# A minibinder against a bacterial GIY-YIG domain-containing protein

A tryptophan sits between a lysine and an arginine in a helical stretch of the target, a bacterial GIY-YIG domain-containing protein. Its indole ring offers a broad nonpolar face and a hydrogen-bond donor, with positive charge on either side.

Target sequence: MIRLGSLAGYAFSGPRLLAGWAPPAEPGVYAILYKPEPERERYAVVYVGHADDLTAEGLPLRHPRAHCWTQRAGGKWRLHVATLSIPGGTRGHREMVAEELISMYTPHCNAERYDGSWREEWIL

Starting minibinder, 65 residues long: QPLTDEERDKRAARAREAFDKSLGSPEGKAAFERELAKIPASEAQIIQNFKEMFAEDEKKIRARQ

Folding the sequences together gives this model.
């Protein structure tokens, strides 16, 4: 379990290796993560998404942004995923959660361009 | 029966280690294929994930040669 967000945050399931994760056929919010320092248990958020059906997102590596994740993390085998299920939640609720996390962490791969300044976002 | 997340991570790590050895020998390639075969057929999505990721790596390595 990893907490993402401000204040108490959201309790995401994971992180786990993206390669070893089979997306369930259910809605969710997902975060793509990597460890900038492999020996430390500190994750950077490189992307946040949401879906009505997590199997439809092209995970693990057919996602439209997967090459951005791979470049940022330094390799596809360094990618991790964390997911949030919101039982009874709507698409609008998942969108609000994702937007909050994107605003807080400014994940590199949520931007449409990669040629601006780069920042590491820290996850606690 | 489905694997736990911890078991899936361990199999991914072993398969990756075997794949790295496969880059330089037929013995390494055989070991990689044996690790992949240990994944139960009920884990079809994980098998597909591994095949896709390893095929991409092999293609990139071949293109560099």
């Amino acid at each position: 379990m990893i907490r993402l967000g401000s204040l108490a945050g959201y309790a995401f399931s994971g992180p786990r290796l993206l390669a070893g994760w089979a997306p369930p056929a259910e809605p969710g919010v997902y975060a793509i993560l990597y460890k900038p320092e492999p020996e430390r248990e500190r994750y950077a958020v490189v992307y946040v998404g949401h879906a009505d059906d997590l199997t439809a997102e092209g995970l693990p590596l057919r996602h439209p942004r997967a090459h951005c994740w791979t470049q940022r993390a330094g390799g596809k085998w360094r990618l991790h995923v964390a997911t949030l299920s919101i039982p009874g939640g709507t698409r609008g609720h998942r969108e609000m959660v994702a937007e909050e996390l994107i605003s807080m962490y400014t994940p590199h791969c949520n931007a449409e361009r990669y040629d601006g300044s780069w920042r590491e976002e820290w996850i606690l | 029966q489905p694997l736990t997340d911890e078991e899936r991570d361990k199999r991914a790590a072993r398969a990756r280690e075997a794949f790295d050895k496969s880059l330089g020998s037929p013995e390494g390639k055989a070991a990689f294929e044996r690790e992949l075969a240990k994944i139960p057929a009920s884990e079809a999505q994980i098998i597909q994930n591994f095949k896709e990721m390893f095929a991409e790596d092999e293609k990139k390595i071949r293109a560099r040669q």

Every structure and outcome here comes from computational prediction, and none from laboratory measurement. Each candidate is made from, and compared with, the parent sequence, meaning the best design so far. Mutations are always in the binder, which begins with no reliably predicted position on the target.

## Candidate 1: Asn9, Phe53 and Gly54

With asparagine in place of Asp9, phenylalanine in place of Met53 and glycine in place of Phe54, the binder is predicted to underperform the parent sequence. Neither design docks convincingly. Glycine may weaken the binder's third helix, which holds positions 53 and 54, but its effect is not isolated.

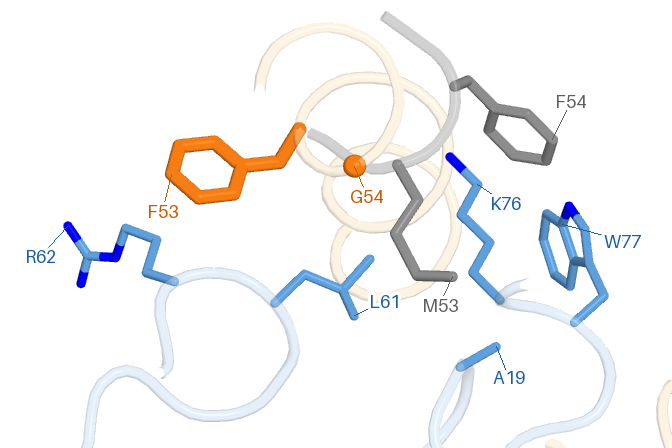
Phenylalanine in place of Met53 and glycine in place of Phe54, with old side chains gray, new ones orange, and target Ala19, Leu61, Arg62, Lys76 and Trp77 blue. In every panel, a dashed line is a polar contact in that particular model; the text follows the consensus of the predictions, so the two can differ.

## Candidate 2: Ala16 and Arg51

For alanine in place of Arg16 and arginine in place of Lys51, the predicted change in binding is a decrease. The first helix loses a positive charge while the third keeps one. No dependable contacts explain the decline.

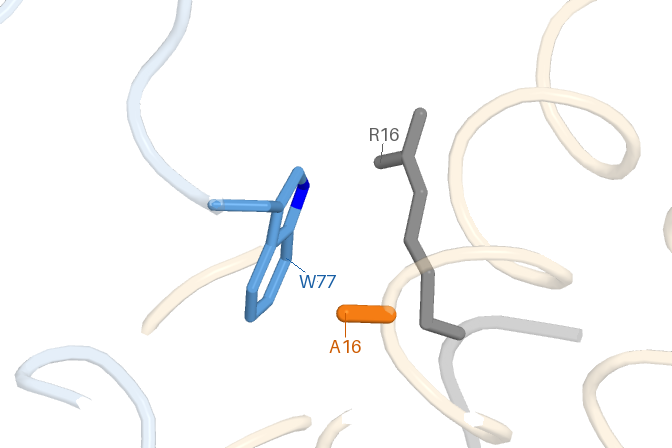
Alanine in place of binder Arg16, with target Trp77.

## Candidate 3: Ala50

The binder bearing alanine in place of Phe50 is expected to hold the target less well than the parent sequence. Losing the ring strips nonpolar surface from the third helix, though the docking is too uncertain to show what that surface might meet.

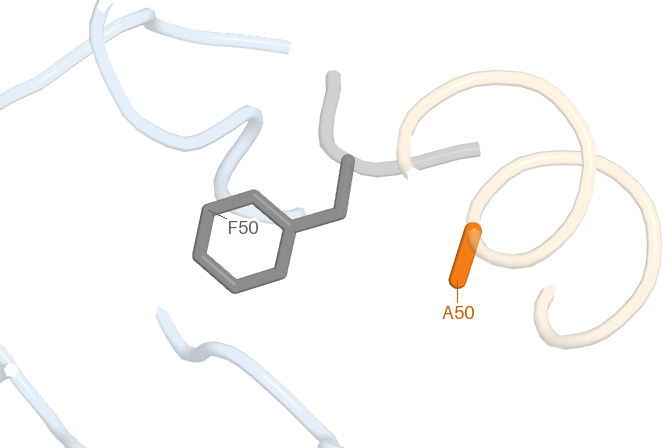
Alanine in place of Phe50, with the parent overlaid on the new pose and no target residue near enough to draw.

## Candidate 4: Trp57

With tryptophan in place of Asp57, computed affinity falls below that of the parent sequence. Exchanging a small acid on the third helix for a bulky aromatic group leaves the binder's placement unresolved.

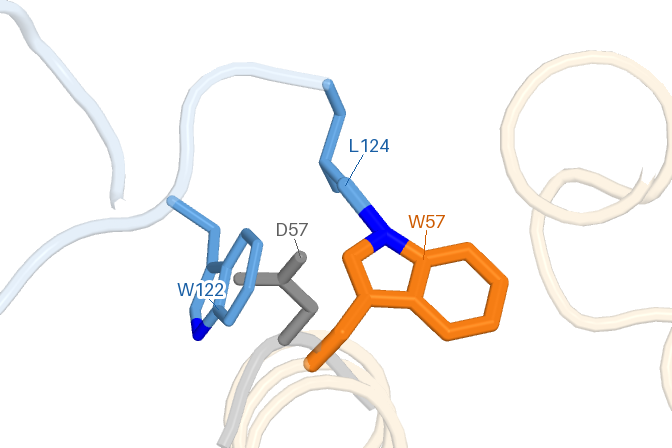
Tryptophan in place of Asp57, with target Trp122 and Leu124 and the parent overlaid.

## Candidate 5: Glu9, Met50 and Leu56

Given glutamate in place of Asp9, methionine in place of Phe50 and leucine in place of Glu56, modelled binding drops. An acid on the first helix lengthens, and the third helix loses a ring and a charge. No credible interface emerges, and no single mutation can be blamed.

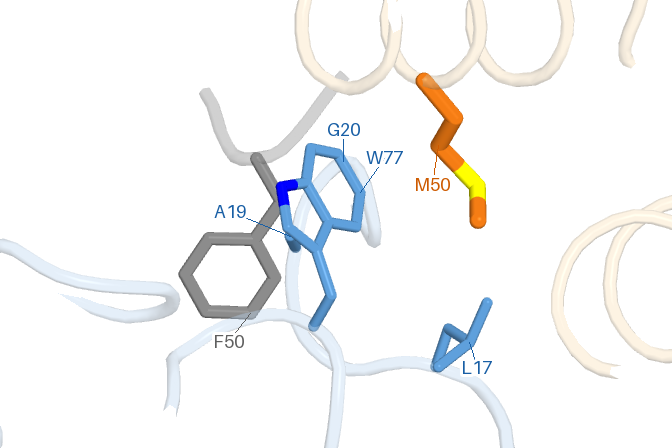
Methionine in place of Phe50, with target Leu17, Ala19, Gly20 and Trp77 and the parent overlaid.

## Candidate 6: Leu5

With leucine in place of Asp5, the binder is predicted to fall short of the parent sequence. Aspartate often stabilizes the beginning of a helix, where this one sits, but there are no trustworthy contacts to establish a cause.

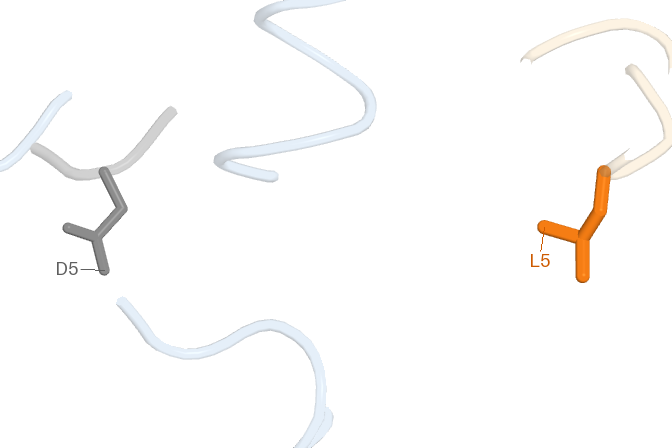
Leucine in place of Asp5, with the parent overlaid and no target residue in range.

## Candidate 7: Ala46

Alanine in place of Ile46 brings a decrease in computed binding. As at position 50, trimming a hydrophobic side chain from the third helix may remove useful packing surface, although the complex remains poorly defined.

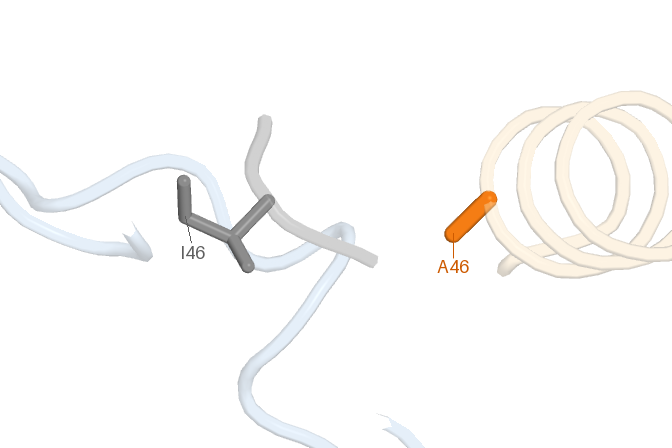
Alanine in place of Ile46, with the parent overlaid and no target residue nearby.

## Candidate 8: Trp5 and Met49

The binder carrying tryptophan in place of Asp5 and methionine in place of Asn49 is expected to grip the target more weakly than the parent sequence. The first and third helices each exchange a polar group for a larger, oilier one, yet the binder finds no definite site.

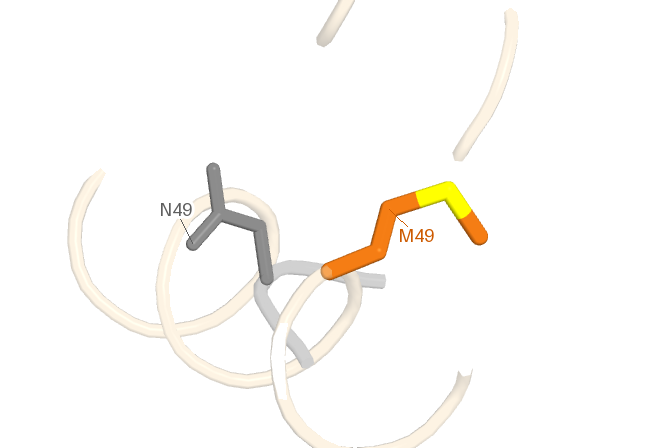
Methionine in place of Asn49, with the parent overlaid and no target residue close enough to show.

## Candidate 9: Phe9 and Phe53

With phenylalanine in place of both Asp9 and Met53, predicted affinity decreases. New rings on the first and third helices are not enough to settle the docking in this background. The starting design remains the parent sequence.

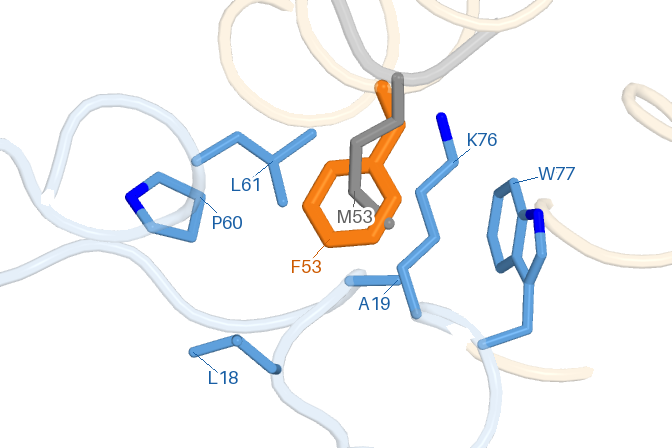
Phenylalanine in place of Met53, with target Leu18, Ala19, Pro60, Leu61, Lys76 and Trp77.

## Candidate 10: His10, Phe53 and Ile56

Given histidine in place of Lys10, phenylalanine in place of Met53 and isoleucine in place of Glu56, modelled binding rises, and a well-defined complex appears. Phe53 nestles among target Ala19, Pro60, Leu61, Lys76 and Trp77, whose nonpolar surfaces suit an aromatic ring. One helical turn along, Ile56 lies against target Lys76, Glu120 and Ile123. Removing Glu56 may also spare the binder repulsion from target Glu120.

His10, on the first helix, makes no lasting contact with the target. The contacts thus point to the third helix, although this candidate cannot apportion the credit. All three mutations are carried forward.

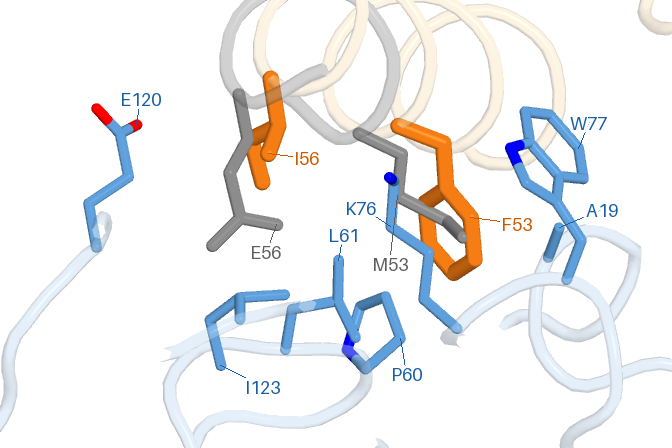
Phenylalanine in place of Met53 and isoleucine in place of Glu56, with target Ala19, Pro60, Leu61, Lys76, Trp77, Glu120 and Ile123.

## Candidate 11: Met53 and Glu56

With methionine in place of Phe53 and glutamate in place of Ile56, the binder is predicted to trail the parent sequence by a wide margin. The defined complex disappears, and with it the packing around target Lys76 and Trp77. His10 alone is therefore insufficient, and Phe53 and Ile56 are retained. Since Phe53 gives no settled complex in candidates 1 and 9, the ring seems to need support, plausibly from Ile56.

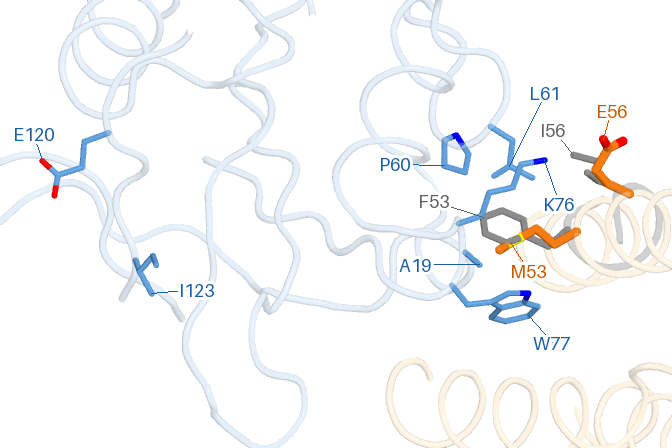
Methionine in place of Phe53 and glutamate in place of Ile56, with target Ala19, Pro60, Leu61, Lys76, Trp77, Glu120 and Ile123.

## Candidate 12: Asn6 and Ala16

For asparagine in place of Glu6 and alanine in place of Arg16, both on the first helix, the computed change in binding is an increase. Position 6 has no persistent target contact before or after. Ala16 touches target Trp77 as the arginine does in the parent, suggesting that a methyl group suffices there.

Elsewhere, the target's own Arg16 gains a salt bridge and packing with binder Asp9, and a backbone hydrogen bond with binder Asp5. Binder Ile56 leaves target Ile123, and binder Lys59 loses its salt bridge to target Glu120. Neither mutation is isolated, and Ala16 also occurs in the unsuccessful candidate 2, so any benefit from it may depend on context. Both join the parent sequence.

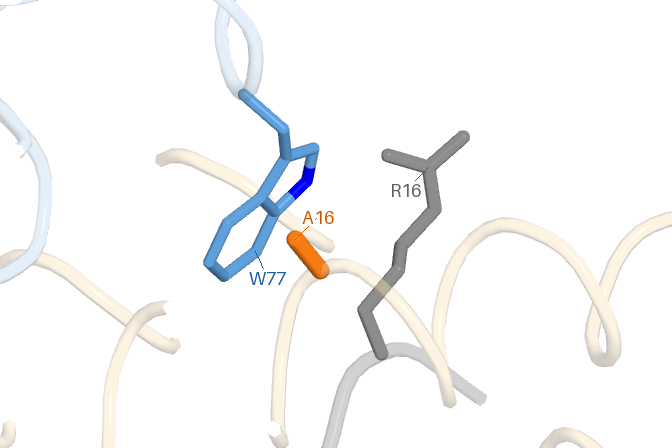
Alanine in place of binder Arg16, shown with target Trp77.

## Candidate 13: Phe9

The binder bearing phenylalanine in place of Asp9 is predicted to hold the target far better than the parent sequence. It gives up the aspartate's packing and salt bridge with target Arg16, along with a hydrogen bond to the backbone of target Leu17. The ring instead rests on target Gly20, where the absence of a side chain can let a flat group approach the backbone closely.

The binder also shifts. Its Asp5 loses contact with target Arg16, while His10 meets target Leu17, Ala13 meets target Trp77, and Glu17 forms a salt bridge with target Arg78. The gain probably reflects this broader reseating of the first helix. The same mutation is part of the decline in candidate 9, so it may help only once the third helix is anchored. Phe9 is carried forward.

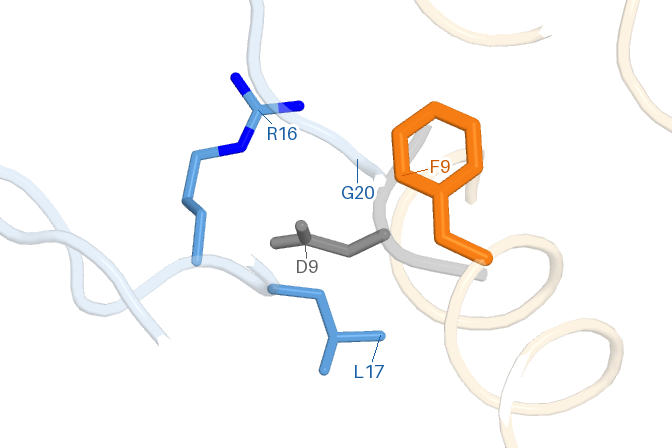
Phenylalanine in place of Asp9, with target Arg16, Leu17 and Gly20.

## Candidate 14: Phe56

With phenylalanine in place of Ile56, predicted affinity decreases sharply. Isoleucine lies against target Lys76, whereas the ring reaches target Leu61 and Arg62 and the residue makes a backbone hydrogen bond with Lys76. These new contacts do not themselves explain the loss, but the larger group may disturb the fit beside Phe53. Ile56 stays.

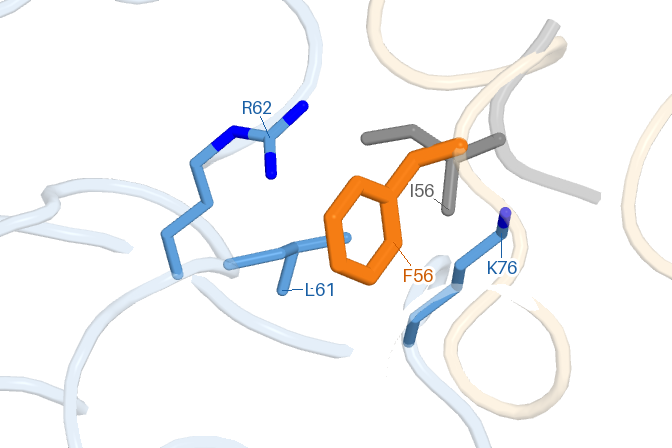
Phenylalanine in place of Ile56, with target Leu61, Arg62 and Lys76 and the parent overlaid.

## Candidate 15: Lys17

Given lysine in place of Glu17, modelled binding stays about level. Both side chains lean on target Trp77 from the first helix, presumably through their methylene groups. The salt bridge to target Arg78 disappears, but so does a close approach between that arginine and the similarly charged binder Lys21. The effects may cancel, or the bridge may contribute little. The parent sequence keeps Glu17.

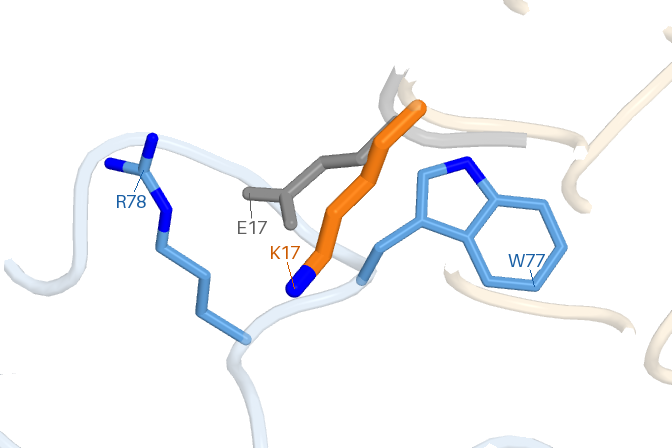
Lysine in place of Glu17, with target Trp77 and Arg78.

## Candidate 16: Glu57

With glutamate in place of Asp57, the binder is expected to underperform the parent sequence. Aspartate forms both a salt bridge with target Lys76 and a hydrogen bond with target Trp77. Glutamate, one methylene longer, keeps the bridge and lies against the lysine, but loses the hydrogen bond.

Elsewhere, binder Asp20 and Phe32 gain contact with target Trp77, and Phe50 with target Gly20. Binder Phe9, Gln45 and Ile46 lose contact with target Gly20, Ala22 and Trp21, respectively. With charge unchanged, side-chain reach is the likely cause, and Asp57 is retained.

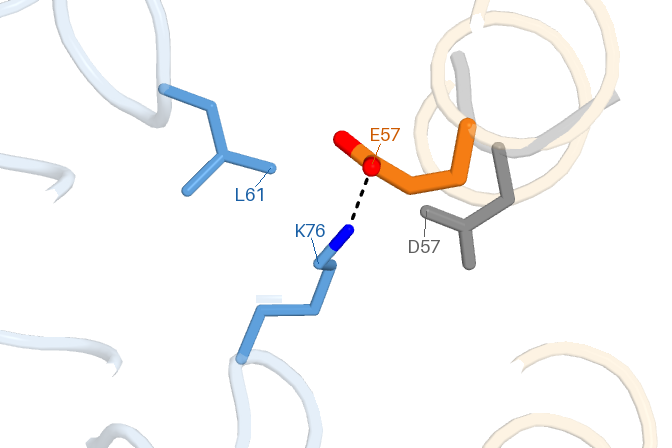
Glutamate in place of Asp57, with target Leu61 and Lys76 and the parent overlaid.

## What the target asks of a binder

The best design is candidate 13, predicted to bind far better than the start through a confidently modelled interface. It carries the mutations Asn6, Phe9, His10, Ala16, Phe53 and Ile56.

Final sequence: QPLTDNERFHRAARAAEAFDKSLGSPEGKAAFERELAKIPASEAQIIQNFKEFFAIDEKKIRARQ

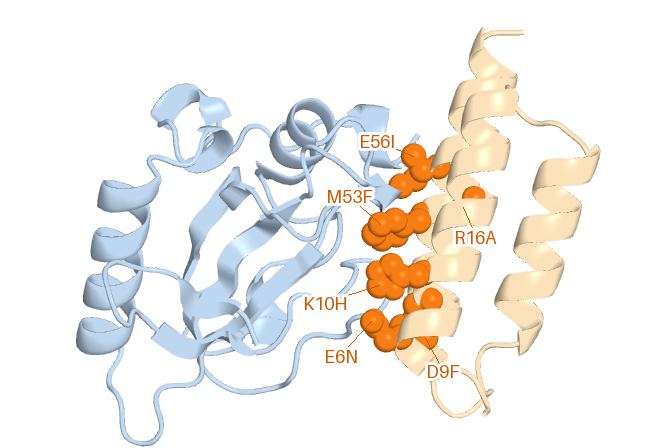
The whole final complex, with the target pale blue, the binder pale orange and side chains that differ from the start as orange spheres.

The predictions favor a binder that surrounds target Trp77 with its first and third helices. On the third, they favor an aromatic ring at 53, paired with a branched aliphatic side chain at 56, and a short acid at 57 that engages both Lys76 and Trp77. The target loop from Ala19 to Ala22 is covered by binder Gln45, hydrophobic Ile46 and Phe50, and Asn49, which hydrogen-bonds to its backbone. These last roles rest mainly on the final model, since none is varied in a well-docked parent.

On the first helix, the predictions favor a ring at 9 against target Gly20. His10 lies against target Leu17, while alanines at 13 and 16 and a long side chain at 17, either glutamate or lysine, line target Trp77. The predictions disfavor enlarging 56 to phenylalanine, lengthening the acid at 57, and returning 53 and 56 together to methionine and glutamate. Added nonpolar bulk appears to help only where its shape fits and the rest of the interface supports it.